# A nanobody against an NlpC/P60 family protein

The target is an NlpC/P60 family protein from Nonomuraea pusilla, possibly a single domain of it. The site comprises a helix with neighbouring loops and strands, and the binder is a 120-residue nanobody with three binding loops, CDR1 to CDR3. All structures and outcomes here are computed, so every statement about binding is a prediction.

Target sequence: MSKRGIPYVWGGTTDRGYDCSGLTLKAYAAAGIELPRTAEEQYNAFTRKIAWDDLKPGDLVFFHGLGHVGMISRPGYMVHAPHTGDVVKEEQLSAWRKDSFVGAVRPDRKGVERWAQIQKQRRAPAPAMPTATL

Starting nanobody: QVQLQESGGGLVQAGGSLRLSCAASGSTSSIFVMGWYRQAPGKEREQVAGIIFGVLTFYADSVKGRFTISRDNDTVYLQMNSLKPEDTAVYYCAANTFDFRRGGRGYEYWGQGTQVTVSS

Co-folded model of the target and the binder:
Amino acid sequence: MSKRGIPYVWGGTTDRGYDCSGLTLKAYAAAGIELPRTAEEQYNAFTRKIAWDDLKPGDLVFFHGLGHVGMISRPGYMVHAPHTGDVVKEEQLSAWRKDSFVGAVRPDRKGVERWAQIQKQRRAPAPAMPTATL
Amino acid sequence: QVQLQESGGGLVQAGGSLRLSCAASGSTSSIFVMGWYRQAPGKEREQVAGIIFGVLTFYADSVKGRFTISRDNDTVYLQMNSLKPEDTAVYYCAANTFDFRRGGRGYEYWGQGTQVTVSS
């Protein structure tokens, strides 16, 4: 699908500003939904998991044991930052991606509010910072 | 390096409609989210609507069912129906791009605003 607002870029580089979960965080902050910082936290903040065959635009999709997260941009495609220092790109979801798929979530304001309340009632965990593999 | 210009504001009677436009120029191919905010006199700026990747939309509860955001290329629209005096505000367009050297959680680029006045 042609995407004038979402550039297709192969193999370029950008200055460091965000990793994979930073992209999703910035996108949802613009919608007034403040996601947790890391991919693992973003996955765990929302108890409803979305099946591969039910993915819709806006869903966060996770790969490689929660080491990578992207956001569905249109049917069969995601936008992601594949690796710190790589360009943001839209990628068709292939069999390779399905094979490494861990799960998906559909962020909403109630889920973020529940997560924030849970963190107030706990000692501060020290979550691992996931890294992109592709 | 993105510029946003709002238009379509004005005076309208309660129950009426207006359509706001926001034209983006400059390095627009990297814009992945656009939105509308408003600020009434004496109140804090509040989010009205947004559109991510041209497809995923969200709305403040106060405008759901009355306002519709849409995007066509580098222009975002806000169709405002069934307007109420409470909708009177300056409406601002905002955008984010894939340029991650600009930090922060909020919108990177803002327009100058367009006045909407709804008379009773």

Numbering runs sequentially along each chain and follows no antibody scheme. Mutations are always in the binder, and each variant is compared with the working design, the best so far.

## CDR3 and the target helix

What does shortening an acidic side chain in CDR3, with Glu108Asp, do?

Result: the predicted effect is positive, and Asp108 enters the working design. Both acids form a salt bridge with target Lys26, but the pose shifts. Binder Asn96 and the backbone of Gly104 gain hydrogen bonds to that lysine, while a few contacts elsewhere disappear. The shorter side chain may draw the loop closer around Lys26.

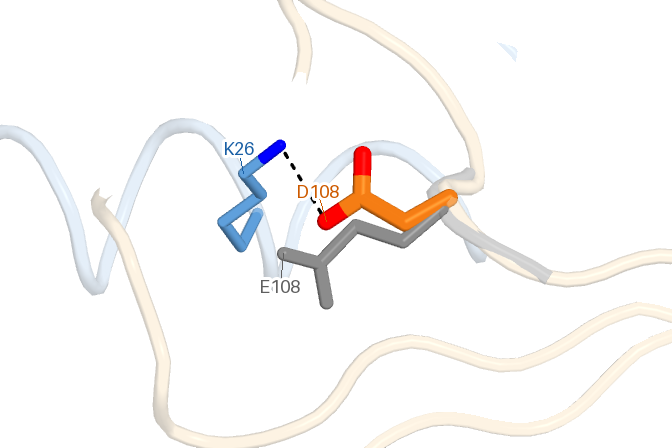
Glu108Asp beside target Lys26, with the old binder overlaid on the new pose; in close-ups the old side chain is gray, the new one orange and target residues blue. In every panel, a dashed line is a polar contact in that particular model; the text follows the consensus of the predictions, so the two can differ.

How does Val55His/Asn96Ile/Arg101Asp, spanning CDR2 and CDR3, fare?

Result: it is predicted to weaken binding greatly, and no reliable pose emerges. Binder Val55 has no consistent contact, and Arg101 only grazes target Arg16 and Tyr18. Asn96, however, hydrogen-bonds to the backbone of target Lys26, which an isoleucine side chain cannot do. That loss is a plausible cause, though the mutations are not separated.

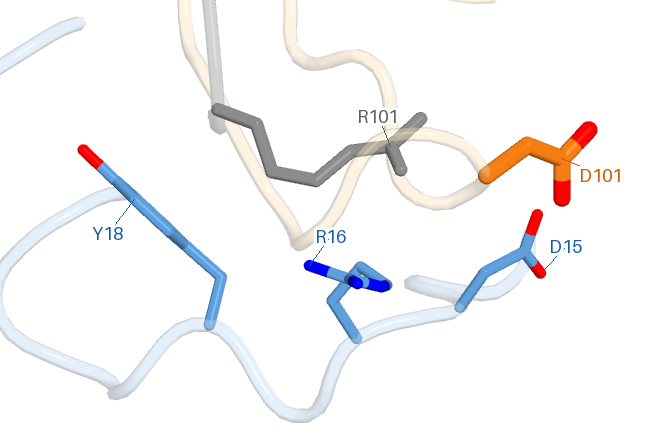
Arg101Asp, overlaid on the earlier pose, near target Asp15, Arg16 and Tyr18.

What happens when Phe98Gln replaces a CDR3 ring with an amide?

Result: the mutation is predicted to be neutral and is not kept. The phenylalanine rests against target Trp10, Leu23 and Val88. Glutamine retains only Val88 but adds a hydrogen bond to its backbone, so polar contact may make up for lost hydrophobic packing.

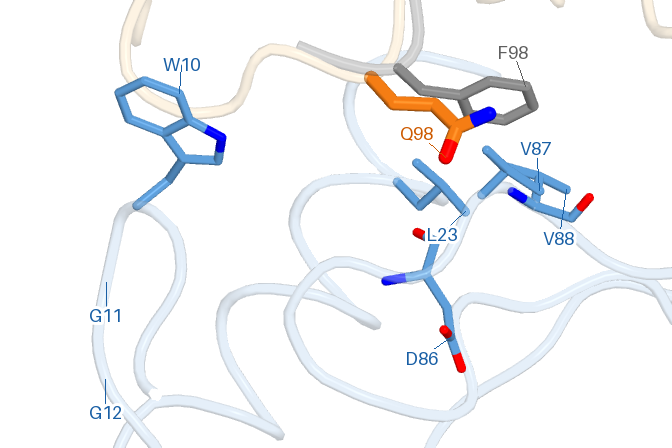
Phe98Gln among target residues including Trp10, Leu23 and Val88.

Can another CDR3 aromatic give way to an acid, in Tyr107Glu?

Result: the variant falls far behind in the prediction, with no dependable placement. The tyrosine lies against target Ala29 and donates a hydrogen bond to its backbone. Glutamate cannot donate that bond, and its charge probably suits this alanine-rich end of the helix poorly.

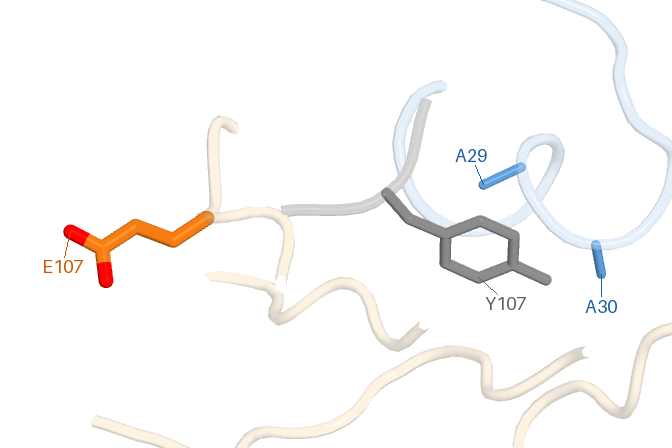
Tyr107Glu, overlaid on the earlier pose, beside target Ala29 and Ala30.

## CDR2 and the loops around it

What does a ring bring to CDR2 in Leu56Phe?

Result: it underperforms in silico. Both side chains touch target Pro57, so the extra bulk finds no new partner. Elsewhere, binder Phe53 regains target Met71, while binder Tyr107 loses its hydrogen bond to target Ala29. These exchanges do not clearly explain the decline.

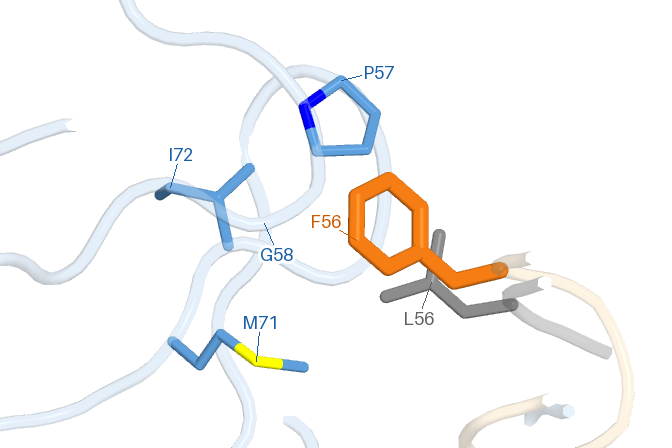
Leu56Phe near target Pro57, Gly58, Met71 and Ile72.

And what of Asn96His/Phe100Tyr, both in CDR3?

Result: the pair is predicted to be strongly deleterious, and its pose is uncertain. In the working design, Asn96 bonds to the backbone of target Lys26, while Phe100 sits against target Tyr18, Gly22, Leu23 and Lys26. Either the bulkier histidine or the added hydroxyl could disturb this close fit.

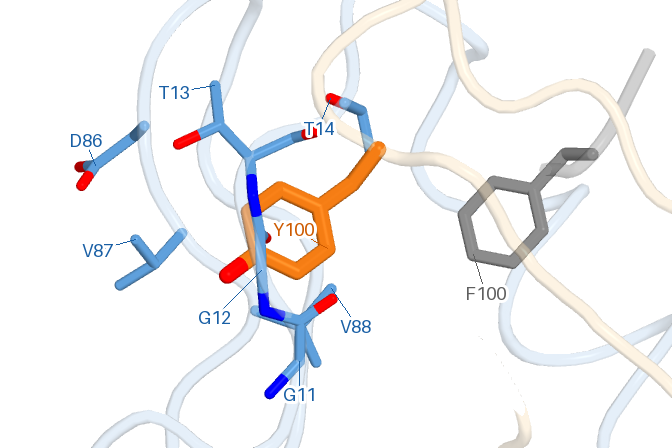
Phe100Tyr, overlaid on the earlier pose, near target Gly11 to Thr14 and Asp86 to Val88.

What follows from Gly54Tyr/Thr57Pro/Asp108Glu, which alters CDR2 and restores the original CDR3 acid?

Result: the predicted effect is strongly negative. Binder positions 54 and 57 make no lasting target contact before or after, but the pose moves and Glu108 fails to hold the salt bridge with target Lys26. Removing a glycine and adding a proline both restrict the backbone, so a reshaped CDR2 may contribute.

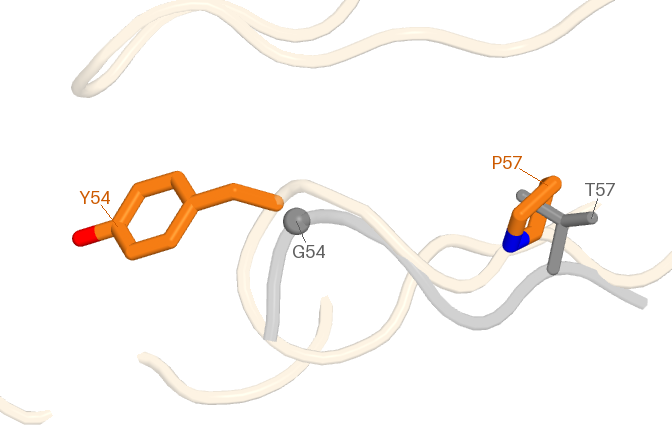
Gly54Tyr and Thr57Pro, with the old binder overlaid on the new pose and no target residue near enough to draw.

Does Phe58Ile/Tyr107His, exchanging an aromatic in each of CDR2 and CDR3, change the picture?

Result: it underperforms severely in silico, leaving no trustworthy pose. Binder Phe58 covers target Tyr28, Ala30 and Ala31, and Tyr107 covers Ala29. Both replacements are smaller and may leave the end of the helix poorly covered, though either could be responsible.

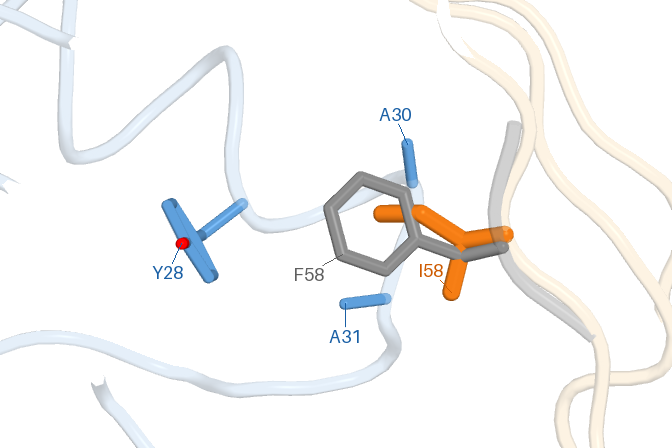
Phe58Ile, overlaid on the earlier pose, beside target Tyr28, Ala30 and Ala31.

How does Gly50Leu/Asp108Ser, at the base of CDR2 and in CDR3, compare?

Result: it is predicted to weaken binding sharply, and the binder cannot be placed with confidence. Serine lacks the charge for a salt bridge with target Lys26. Binder Gly50 just brushes target Ala30, where leucine may not have room.

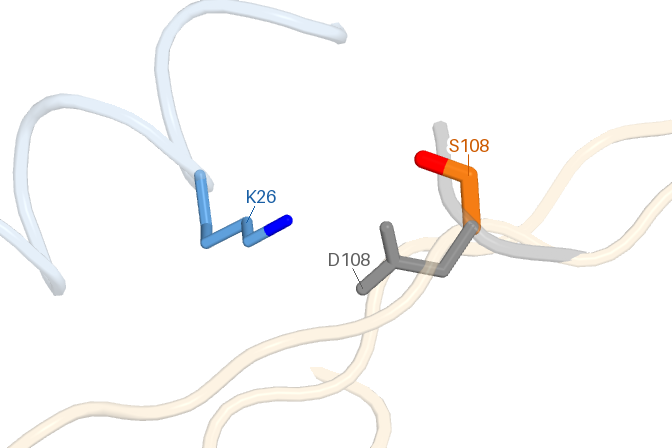
Asp108Ser, overlaid on the earlier pose, beside target Lys26.

What about Leu56Ile in CDR2 together with Arg102Asn in CDR3, or Leu56Ile/Arg102Asn?

Result: the pair comes out ahead in the prediction, and both mutations join the working design. Isoleucine keeps target Pro57 and adds Gly58, while binder Phe53 reaches target Ser73. Position 102 loses its backbone hydrogen bond to target Lys26, but binder Gly106 gains one. Tyr107 stays on target Ala29 without its hydrogen bond. Earlier branching of the side chain may suit position 56, but neither mutation can claim the gain alone.

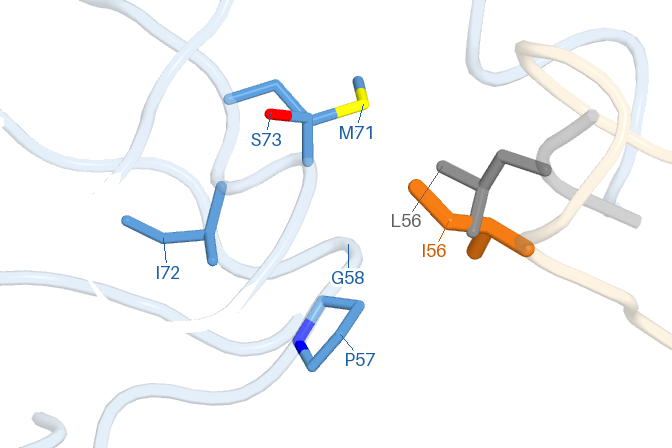
Leu56Ile near target Pro57, Gly58, Met71, Ile72 and Ser73.

What if leucine returns alongside a new CDR3 acid, in Ile56Leu/Phe100Glu?

Result: the predicted effect is negative. Leucine gives up target Gly58, and binder Phe53 loses target Ser73, undoing the recent CDR2 gains. Glu100 keeps target Tyr18 and forms a backbone hydrogen bond to Arg16, but loses the ring's contact with Lys26. This fits a preference for isoleucine at 56 without establishing it.

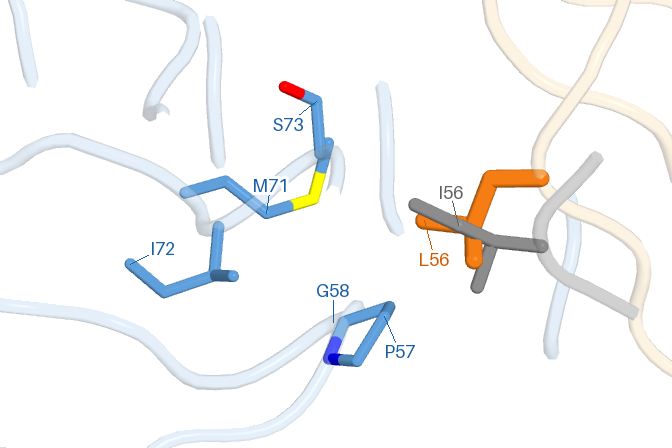
Ile56Leu near target Pro57, Gly58, Met71, Ile72 and Ser73.

## The helix face and its flanks

What comes of enlarging a residue in each CDR with Phe32Trp/Phe58Tyr/Gly104Leu?

Result: the variant is predicted to be highly deleterious, with no convincing pose. All three positions already meet the target helix: Phe32 at Leu23, Lys26 and Ala27, Phe58 at Tyr28, Ala30 and Ala31, and Gly104 through a backbone hydrogen bond to Lys26. Crowding at any of them is plausible.

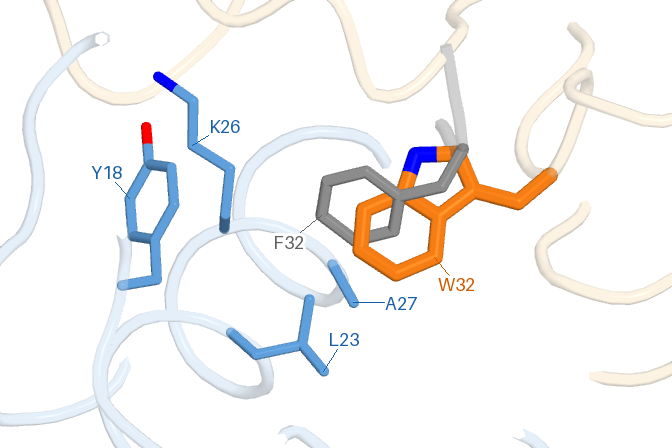
Phe32Trp beside target Tyr18, Leu23, Lys26 and Ala27.

How does CDR3 respond to Asn102Ser/Tyr107Arg?

Result: the pair comes out far behind in the prediction, and its placement is unresolved. Binder Asn102 has no regular partner, whereas Tyr107 rests on target Ala29. Suspicion therefore falls on the arginine, which, like glutamate earlier, brings charge to a largely nonpolar spot.

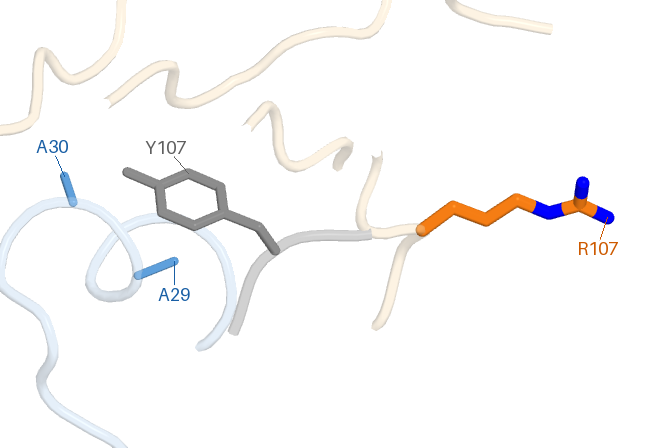
Tyr107Arg, overlaid on the earlier pose, beside target Ala29 and Ala30.

What do two new rings, in CDR2 and CDR3, do in Val55His/Arg101Trp?

Result: they are predicted to strengthen binding, and both are carried forward. Valine only skims target Ser73, while histidine hydrogen-bonds to its backbone. Arg101 has no stable contact, but tryptophan spreads across target Tyr18, Gly22, Lys26 and Arg37, as binder Phe100 releases Lys26. Its broad ring suits an aromatic neighbour and the hydrocarbon stems of lysine and arginine. Both mutations add contacts, so the credit cannot be divided, but the earlier setback involving Val55His probably came from its companions.

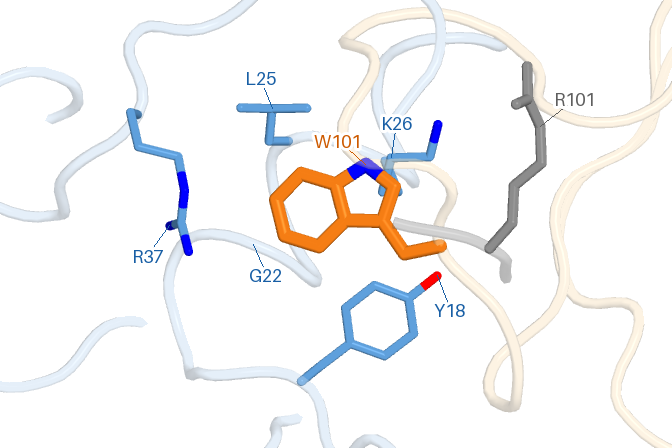
Arg101Trp among target Tyr18, Gly22, Leu25, Lys26 and Arg37.

What does Thr57Pro do in CDR2 by itself?

Result: its predicted effect is large and negative. Neither residue steadily touches the target, yet the pose shifts. Binder Val33, Phe53 and Arg105 lose target Ala27, Ser73 and Glu34, respectively. Proline removes a backbone NH and restricts the chain, so it probably acts indirectly, by distorting the support for CDR2.

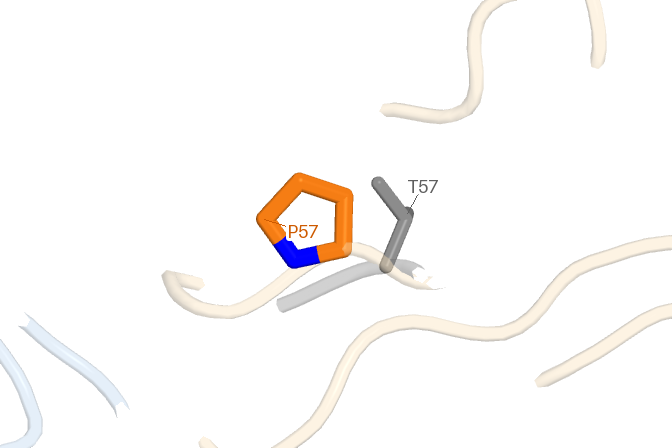
Thr57Pro, with no target residue near enough to draw.

Where does Val33Ala/Phe98Ser/Tyr107Met, trimming side chains in CDR1 and CDR3, lead?

Result: it outperforms the working design in silico, and all three mutations are kept. The pose shifts, and Ala33 only grazes the helix where valine pressed on target Ala27 and Ala30. Ser98 retains just target Val88, echoing the tolerance for glutamine there. Flexible, nonpolar Met107 covers target Ala29 and Ala30, and binder framework Tyr37 gains a hydrogen bond to the Ala29 backbone. Although CDR2 loses contacts with Ala30, the smaller residues together may let the helix settle more comfortably.

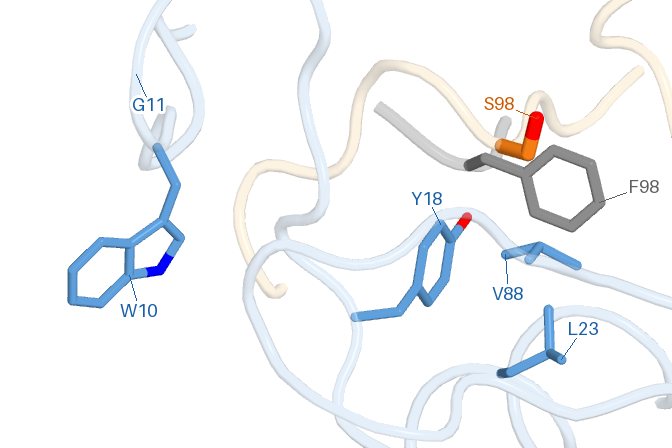
Phe98Ser near target Trp10, Gly11, Tyr18, Leu23 and Val88.

What is the effect of larger side chains in CDR2 and CDR3 with His55Tyr/Gly106Leu?

Result: the pair is predicted to be deleterious and is dropped. Tyr55 preserves the hydrogen bond to target Ser73 and adds packing, while Leu106 keeps the backbone bond to target Lys26. Binder Ser98 even gains a bond to the target Trp10 backbone. The contacts leave the decline unexplained, though losing glycine may strain CDR3.

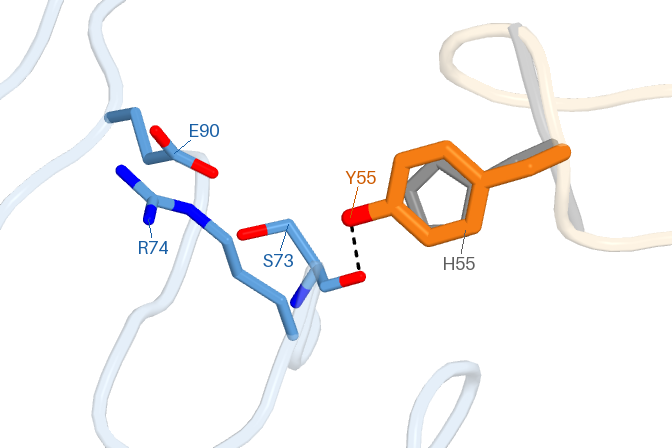
His55Tyr near target Ser73, Arg74 and Glu90.

## The whole interface

The best design carries Val33Ala/Val55His/Leu56Ile/Phe98Ser/Arg101Trp/Arg102Asn/Tyr107Met/Glu108Asp. It comes out far ahead of the start in the prediction, with a confidently modelled interface.

Final nanobody: QVQLQESGGGLVQAGGSLRLSCAASGSTSSIFAMGWYRQAPGKEREQVAGIIFGHITFYADSVKGRFTISRDNDTVYLQMNSLKPEDTAVYYCAANTSDFWNGGRGMDYWGQGTQVTVSS

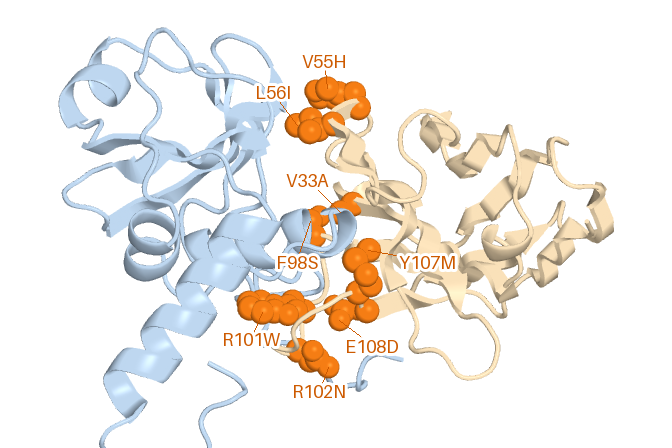
The final complex, with the target pale blue, the binder pale orange and side chains that differ from the start as orange spheres.

The predictions favor a binder that surrounds target Lys26. Binder Asp108 supplies a short acid, Asn96 a compact hydrogen-bonding amide, and Gly104 and Gly106 backbone bonds. Phe32 and Trp101 add aromatic packing against that lysine and target Tyr18.

At target Ala29 to Ala31, the predictions favor uncharged, hydrophobic cover from binder Phe58 and Met107, with framework Tyr37 and Gln47 bonding to the target backbone. Beside the helix, the favored CDR2 places Ile56 on target Pro57 and Gly58, Phe53 on Met71 and Val79, and His55 at the Ser73 backbone. Binder position 98 tolerates a polar residue.

The clearest things to avoid are glutamate at binder position 107, proline at 57 and, less severely, phenylalanine at 56. Replacing Asn96 or Phe58, removing the acid at 108, putting arginine at 107 and enlarging the loop glycines also look unfavorable in the predictions, though each is seen only alongside other mutations.